# Fitting a nanobody to a Variovorax protein

The surface covered by this nanobody combines helices, their neighbouring loops and a little strand, with aromatic and greasy side chains set among polar ones. It belongs to a polyhydroxyalkanoic acid system family protein from Variovorax.

Target sequence: MSEIHIERNHTLGIERAREVARGWLTKVESEYGMDCKYSEGWVSDTAKFSRPGADGTLRVTEDNFSLRMTLGFLMESYTRQIEEQITRNLDELLGDADKSG

Starting nanobody: QVQLQESGGGLVQAGGSLRLSCAASGSTSNIQMEDWDRQAPGKQRELVATIRSNGEILYADSVKGRFTISRDNAKNTVYLQMNSLKPEDTAVYYCNALVMLSEYNLRFYWGQGTQVTVSS

In silico complex, binder last:
Amino acid sequence: MSEIHIERNHTLGIERAREVARGWLTKVESEYGMDCKYSEGWVSDTAKFSRPGADGTLRVTEDNFSLRMTLGFLMESYTRQIEEQITRNLDELLGDADKSG
Amino acid sequence: QVQLQESGGGLVQAGGSLRLSCAASGSTSNIQMEDWDRQAPGKQRELVATIRSNGEILYADSVKGRFTISRDNAKNTVYLQMNSLKPEDTAVYYCNALVMLSEYNLRFYWGQGTQVTVSS
Repeated sequence: MSEIHIERNHTLGIERAREVARGWLTKVESEYGMDCKYSEGWVSDTAKFSRPGADGTLRVTEDNFSLRMTLGFLMESYTRQIEEQITRNLDELLGDADKSG
Repeated sequence: QVQLQESGGGLVQAGGSLRLSCAASGSTSNIQMEDWDRQAPGKQRELVATIRSNGEILYADSVKGRFTISRDNAKNTVYLQMNSLKPEDTAVYYCNALVMLSEYNLRFYWGQGTQVTVSS
């Protein structure tokens, strides 16, 4: 069992951060076949995502994204590739959002 | 792109057998693993069996000893032989493939599913 933890600070504010997070989840659903659920909160939002062999949580605040993902025996041999893909995707979305924002 | 088509589902009495097939077409040379998942009404999708490109096979505990996964590389087809079927095996069965599209670019593809119904 392997864990991935990615944290990024940002200056988007909560409304823009929600847009980025939902876009990221759409990509996760379409490319990795994950079931995703997004819940908005007053202090932070929580996105949960899962499939056989992987599950995780993305916490979204006005100034931070915190992703934690657990890979089971099915997926753990791809931990490096998955971590690099997820990191790249999140950094690209945050980079694009800063330029647009 | 990879397309997957499941077949072989149906209605069977408890104790019976079925063989599911998953035919792959398209750009199949970079498939890293293929698995069978299932989803019963009101439940989360769960792993049933997997076969990796290197031949490694994994089974969920609930099906070990009853189900066998195999691959015919000439036909690009993966099979799931299901024996000693129980009513709790009733679900839609999905075939999935993990494909490496390029270095550090993994993607899953899946089929439409095939219904398996096991009556008591």

The structures and binding effects described here all come from computation, not measurement. Each variant is compared with the parent sequence, the best design so far. Mutations are always in the nanobody, and numbering runs sequentially along each chain rather than following an antibody scheme.

## Variant 1

We begin with p.Gln32Glu, p.Arg52His and p.Leu106Ser, spanning the three binding loops. In CDR1, Gln32 rests on target Tyr78. Arg52 in CDR2 hydrogen-bonds to target Ser77 and the backbone of Phe73 and Leu74, while Leu106 in CDR3 lies against target Tyr78 and Gln81.

Predicted affinity is far lower. No reliable binding arrangement emerges, so contacts cannot explain the loss.

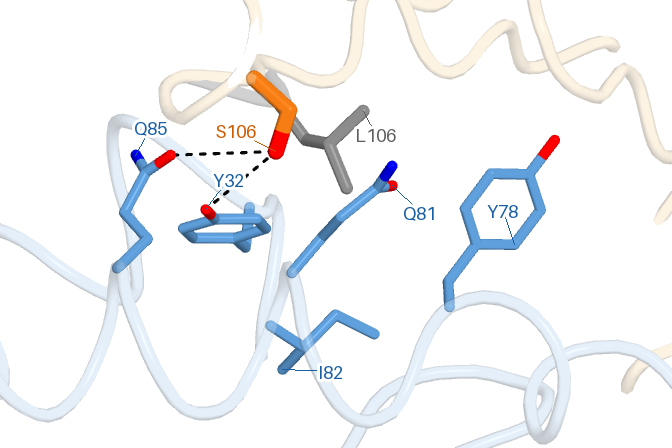
p.Leu106Ser near target Tyr32, Tyr78, Gln81 and Gln85, with the old side chain gray, the new one orange and target residues blue. Each close-up shows one of several predicted models, with close polar atoms joined by dashes; the description keeps to bonds found in a majority of the models.

## Variant 2

Here p.Arg52His joins p.Met33Leu and p.Met100Arg. Arg52 has the hydrogen bonds just described, Met33 (CDR1) leans on target Leu74, and Met100 (CDR3) has no steady partner.

The modelled interface deteriorates. His52 hydrogen-bonds to target Tyr78, but Leu33 and Arg100 only graze the surface, and nanobody Leu58 leaves target Phe73. A looser hold on this greasy loop may be the cost.

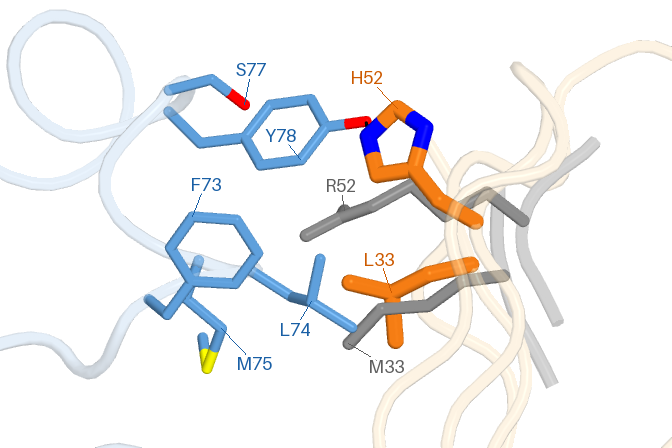
p.Arg52His and p.Met33Leu beside target Phe73, Leu74, Ser77 and Tyr78.

## Variant 3

This variant combines p.Gln32Glu, p.Met33Gly and p.Leu106Ser. The outgoing residues touch target Tyr78, Leu74, and the Tyr78/Gln81 pair, respectively.

Predicted affinity is higher, making this the parent sequence. Glu32 stays on target Tyr78 and adds a hydrogen bond to Gln81, while Gly33 hardly makes contact. Ser106 hydrogen-bonds to target Tyr32, Gln85 and the Gln81 backbone. Smaller side chains may let the loops settle, offsetting a lost salt bridge between nanobody Asp35 and target Arg51, though no mutation can be credited alone.

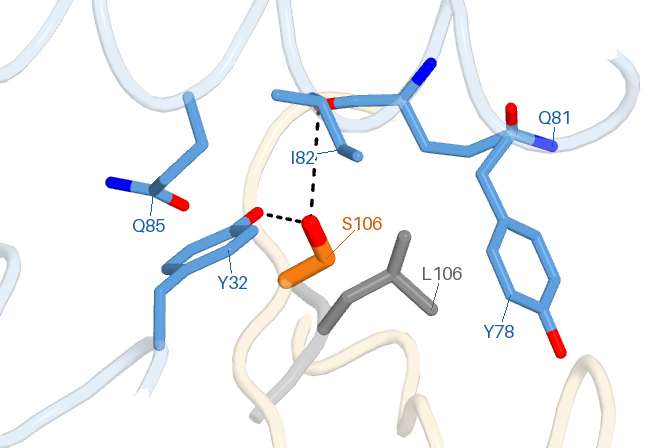
p.Leu106Ser among target Tyr32, Tyr78, Gln81 and Gln85.

## Variant 4

CDR3 receives p.Leu98Ile, p.Tyr104His and p.Asn105Ser. Leu98 sits against target Tyr78; Tyr104 rests on target Arg88, to which Asn105 hydrogen-bonds.

The modelled interface deteriorates sharply. Ile98 touches target Leu74 and Tyr78, His104 hydrogen-bonds to target Glu84 and Arg88, and Ser105 to target Gln85. These bonds may not repay lost aromatic packing, including that of nanobody Phe108 on target Tyr78.

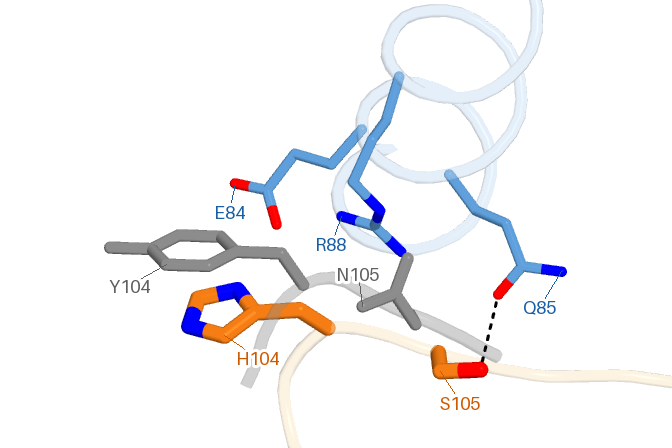
p.Tyr104His and p.Asn105Ser facing target Glu84, Gln85 and Arg88.

## Variant 5

Next come p.Gly33Arg, p.Glu56Tyr and p.Tyr104Trp. Gly33 brushes target Tyr78, Glu56 (CDR2) has no lasting contact, and Tyr104 meets target Arg88.

Predicted affinity drops steeply, and the nanobody's placement becomes uncertain. All three side chains grow, so crowding is one possibility.

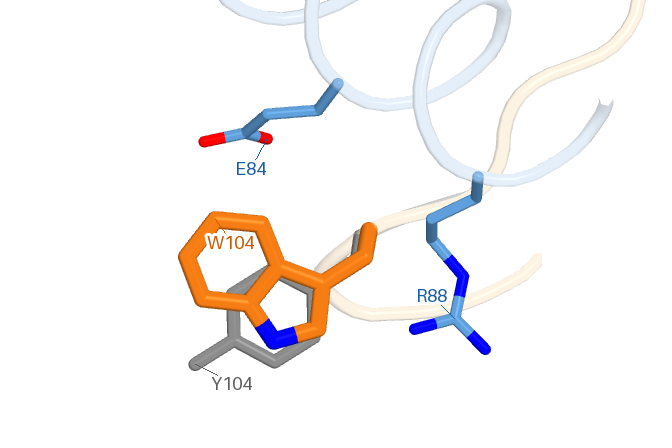
p.Tyr104Trp, overlaid on the parent's pose, near target Glu84 and Arg88.

## Variant 6

The mutations are p.Arg52Leu, p.Arg107Tyr and p.Phe108Ser. Arg52 hydrogen-bonds to target Ser77, and Arg107 to the target Ser30 backbone. Phe108 nestles among target Tyr32, Arg51, Met75 and Tyr78, pairing backbone to backbone with Glu31.

The result is much lower predicted affinity, without a trustworthy complex. Serine probably cannot fill the ring's space, although the departing arginines could matter too.

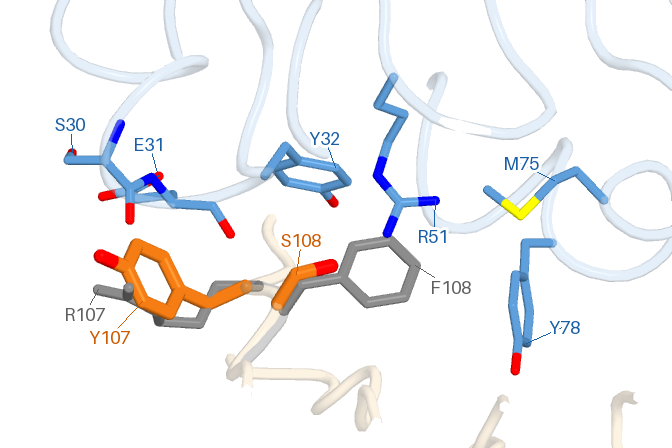
p.Phe108Ser and p.Arg107Tyr, overlaid on the parent's pose, by target Ser30, Glu31, Tyr32 and Met75.

## Variant 7

Now p.Asp35Leu and p.Ile57Ala accompany p.Arg52His. Asp35 (CDR1) skims target Met75 and Tyr78, Ile57 (CDR2) has no steady partner, and Arg52 holds target Ser77.

The modelled interface improves, and all three carry forward. His52 packs against target Tyr78, Leu35 lightly touches target Arg51 and Met75, and Ala57 stays uninvolved. Framework Asp37 gains a salt bridge to target Arg51. Removing an unpaired charge beside greasy residues plausibly helps. His52 also appeared in two losing variants, so its value may depend on its neighbours.

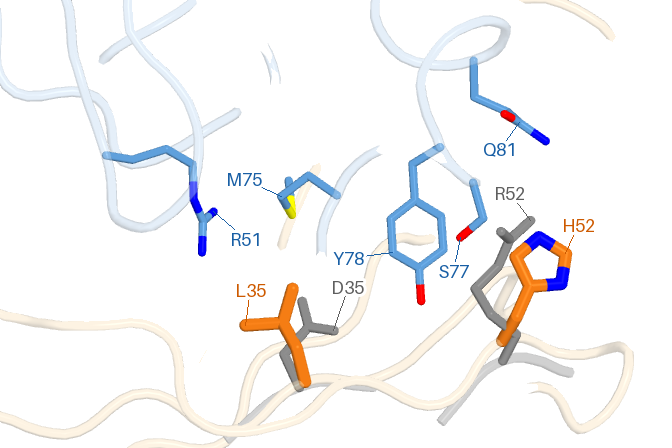
p.Arg52His and p.Asp35Leu near target Arg51, Met75, Ser77 and Tyr78.

## Variant 8

On its own, p.Phe108Tyr adds a hydroxyl to the ring lying against target Tyr32, Arg51 and Met75.

Predicted affinity is far lower, and no convincing pose remains. The site probably lacks room or a bonding partner for the extra oxygen.

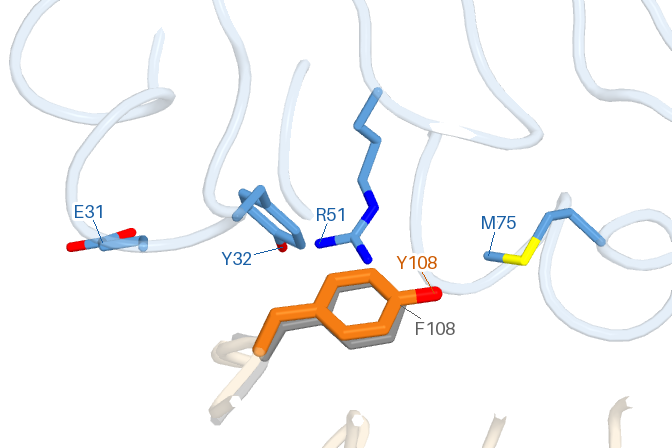
p.Phe108Tyr amid target Glu31, Tyr32, Arg51 and Met75.

## Variant 9

This set comprises p.Thr50Ile, p.Tyr59Phe and p.Leu98Ala. In CDR2, Thr50 rests on target Leu74 and Tyr59 grazes it; Leu98 contacts target Tyr32 and Tyr78.

The modelled interface deteriorates badly, leaving the docking unresolved. Alanine may leave a gap between the tyrosines, but the other mutations could share responsibility.

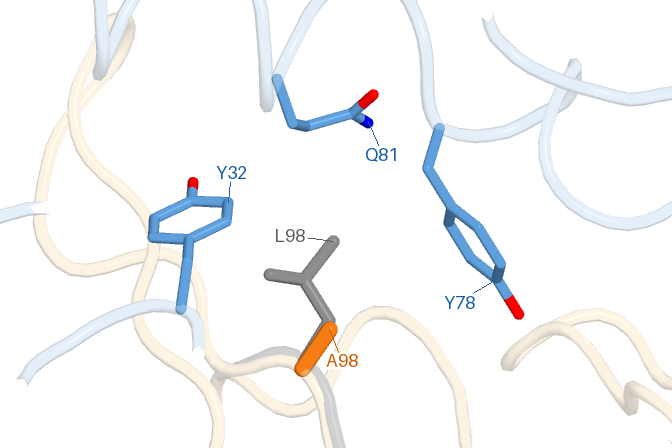
p.Leu98Ala, overlaid on the parent's pose, beside target Tyr32, Tyr78 and Gln81.

## Variant 10

Here we have p.His52Ile, p.Asn105Trp and p.Phe108His. His52 lies on target Tyr78, Asn105 skims target Gln85 and Arg88, and Phe108 occupies its site beside target Tyr32 and Met75.

Predicted affinity falls a long way, with no dependable pose. A polar ring at 108 may suit that site poorly, though this is not tested separately.

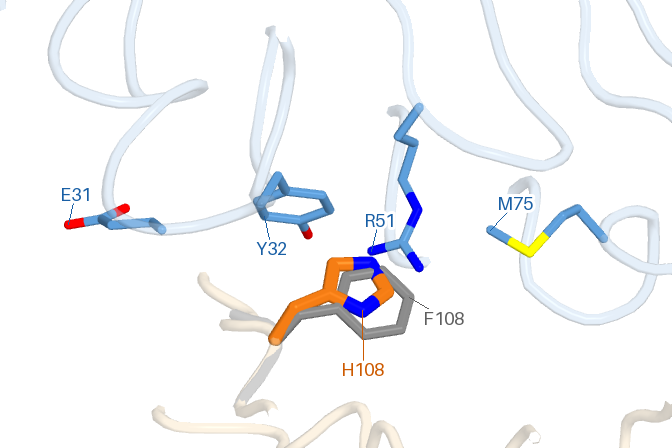
p.Phe108His, overlaid on the parent's pose, among target Glu31, Tyr32, Arg51 and Met75.

## Variant 11

This time p.Phe108Tyr comes with p.Tyr59Glu and p.Ser106Lys. Phe108 sits as before, Tyr59 brushes target Leu74, and Ser106 hydrogen-bonds to target Tyr32 and Gln85.

The modelled interface deteriorates greatly and has no settled geometry. Tyr108 alone had that effect, so we learn little about its companions.

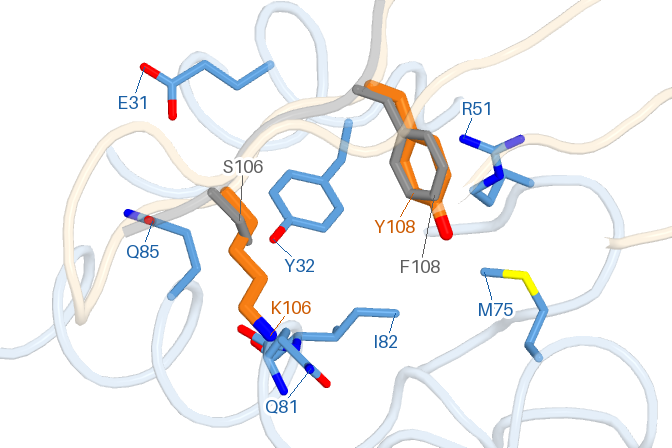
p.Phe108Tyr and p.Ser106Lys, overlaid on the parent's pose, near target Tyr32, Met75 and Gln85.

## Variant 12

Consecutive residues change in p.Asn105Ser, p.Ser106His and p.Arg107Lys. Asn105 only skims the target, Ser106 bonds to target Tyr32 and Gln85, and Arg107 lies along target Glu31, bonding to the Ser30 backbone.

Predicted affinity is much lower. Ser105 bonds to target Gln85 and His106 meets target Gln81, but the bonds to target Tyr32 and Ser30 vanish. Nanobody Glu32, Leu98 and Met100 also lose packing, suggesting that the loops shift.

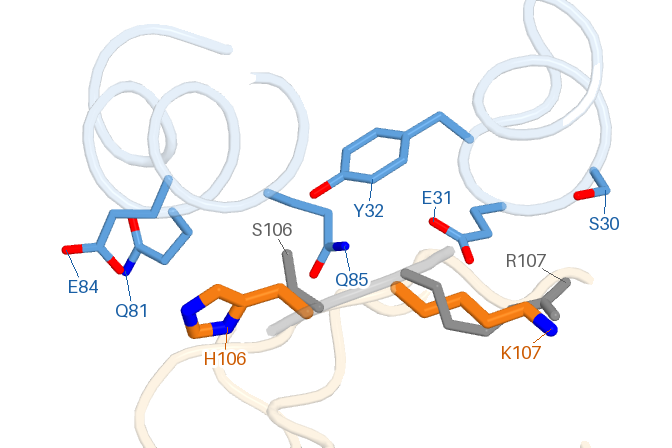
p.Ser106His and p.Arg107Lys alongside target Ser30, Glu31, Tyr32, Gln81 and Gln85.

## Variant 13

Consider p.Gly33Asn, p.Asn96Thr and p.Ser106Arg. Gly33 and Asn96 (CDR3) lightly touch target Tyr78 and Arg51, respectively, while Ser106 bonds to target Tyr32 and Gln85.

A large fall in predicted affinity follows, and the binding mode is unclear. Added bulk at 33 or 106 could be responsible.

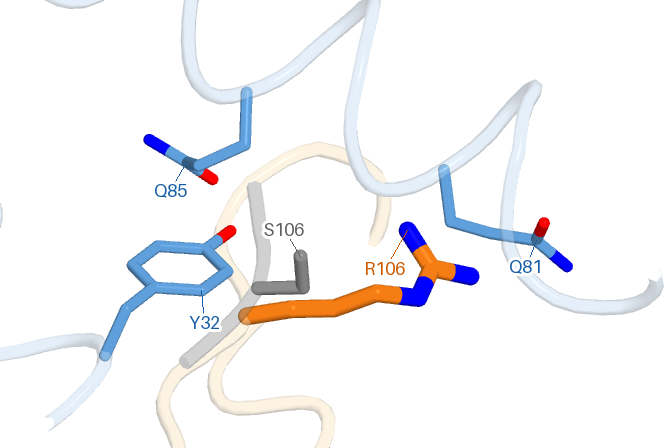
p.Ser106Arg near target Tyr32, Gln81 and Gln85.

## Variant 14

The lone mutation p.Glu34Thr alters a CDR1 residue that scarcely reaches target Tyr78.

The modelled interface improves, giving a new parent sequence. Thr34 is equally peripheral, but nanobody Leu35 now packs against target Tyr78 and Thr50 hydrogen-bonds to it, while Asp37 loses its salt bridge. The benefit looks indirect: threonine may help its neighbours settle around the ring.

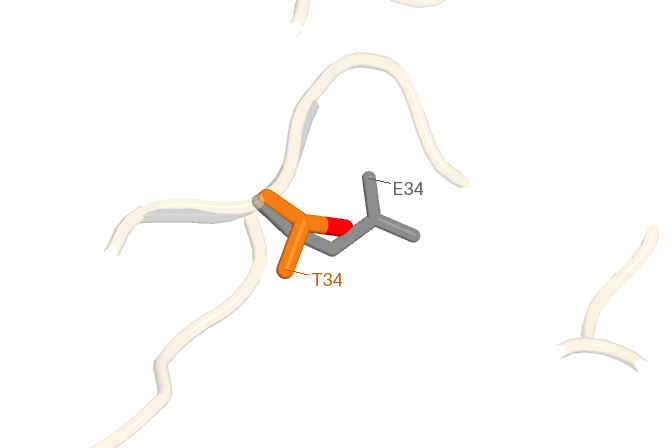
p.Glu34Thr, with no target residue close enough to draw.

## Variant 15

With p.Ser106Thr, a methyl group joins a residue whose backbone bonds to target Tyr32 and Gln85, and whose hydroxyl also bonds to that tyrosine.

Predicted affinity is essentially unchanged, so serine stays. Thr106 keeps the backbone bonds but loses the side-chain one, and nanobody Asp37 regains its salt bridge. The hydroxyl's bond seems dispensable.

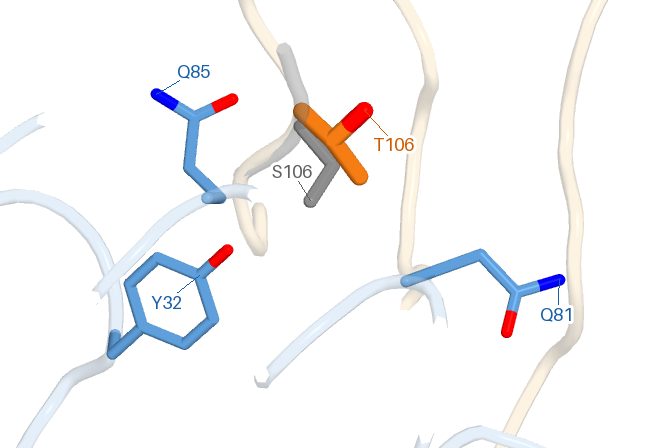
p.Ser106Thr beside target Tyr32, Gln81 and Gln85.

## Variant 16

Through p.Ser106Tyr, a ring replaces the same serine bonded to target Tyr32 and Gln85.

The modelled interface deteriorates markedly. Tyr106 keeps the backbone bonds, hydrogen-bonds to target Arg80 and Glu84, and packs on Gln81 and Glu84. However, nanobody Glu32, Asp37 and Met100 lose packing. The ring may displace the rest of the binder, although threonine shed some of the same contacts harmlessly.

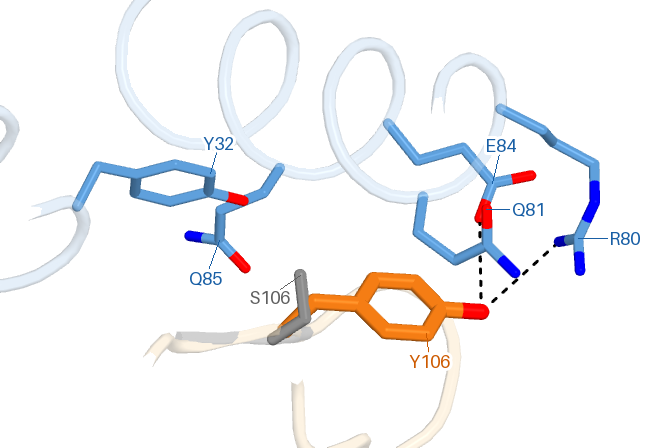
p.Ser106Tyr among target Tyr32, Arg80, Gln81, Glu84 and Gln85.

## Variant 17

This variant carries p.Glu32Phe, p.Leu98Phe and p.Ser106Val. Glu32 and Leu98 both touch target Tyr78, Glu32 also hydrogen-bonds to target Gln81, and Ser106 bonds to target Tyr32 and Gln85.

Predicted affinity ends up far lower. Both new rings meet target Tyr78, and Val106 keeps the backbone bonds. Side-chain hydrogen bonds disappear at 32 and 106, as do those from nanobody Thr50 to target Tyr78 and Asn96 to target Arg51. Greasier packing apparently cannot replace this polar network.

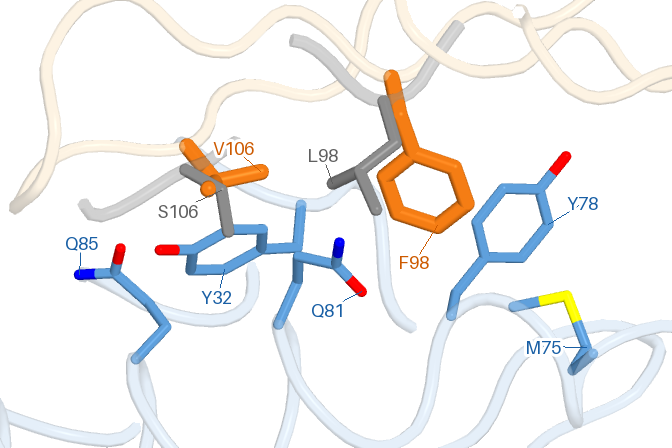
p.Ser106Val and p.Leu98Phe near target Tyr32, Met75, Tyr78 and Gln81.

## What this target wants

Variant 14 is the best design, with far higher predicted affinity than the start and a confidently modelled interface. It carries p.Gln32Glu, p.Met33Gly, p.Glu34Thr, p.Asp35Leu, p.Arg52His, p.Ile57Ala and p.Leu106Ser.

Final nanobody: QVQLQESGGGLVQAGGSLRLSCAASGSTSNIEGTLWDRQAPGKQRELVATIHSNGEALYADSVKGRFTISRDNAKNTVYLQMNSLKPEDTAVYYCNALVMLSEYNSRFYWGQGTQVTVSS

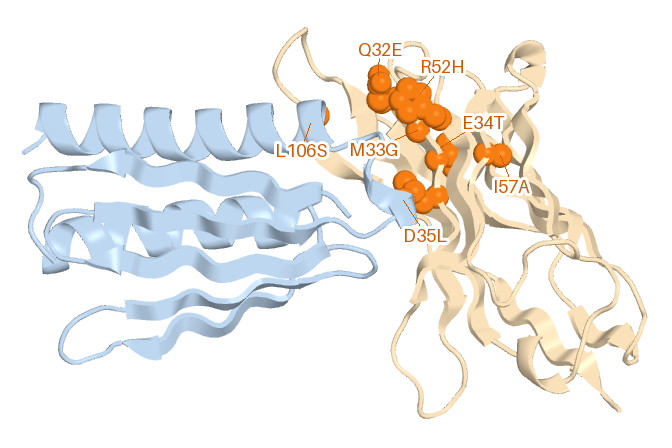
The final complex, with the target pale blue, the nanobody pale orange and side chains that differ from the start as orange spheres.

The predictions favor surrounding target Tyr78 with leucines at nanobody positions 35 and 98 and polar partners Glu32, Thr50 and His52, helped indirectly by Thr34. Nanobody Leu47 and Leu58 cover the greasy stretch around target Leu74.

In CDR3, they favor phenylalanine at 108 against target Tyr32 and Arg51, and a small serine or threonine at 106 that preserves the backbone bonds. Tyr104 on target Arg88 and Arg107 beside target Glu31 also look worth keeping, though neither was changed alone.

The clearest things to avoid in these models are a hydroxyl on the ring at 108 and a bulky ring at 106. Enlarging Gly33 or replacing Leu98 also accompanies predicted losses, but only in combination with other mutations.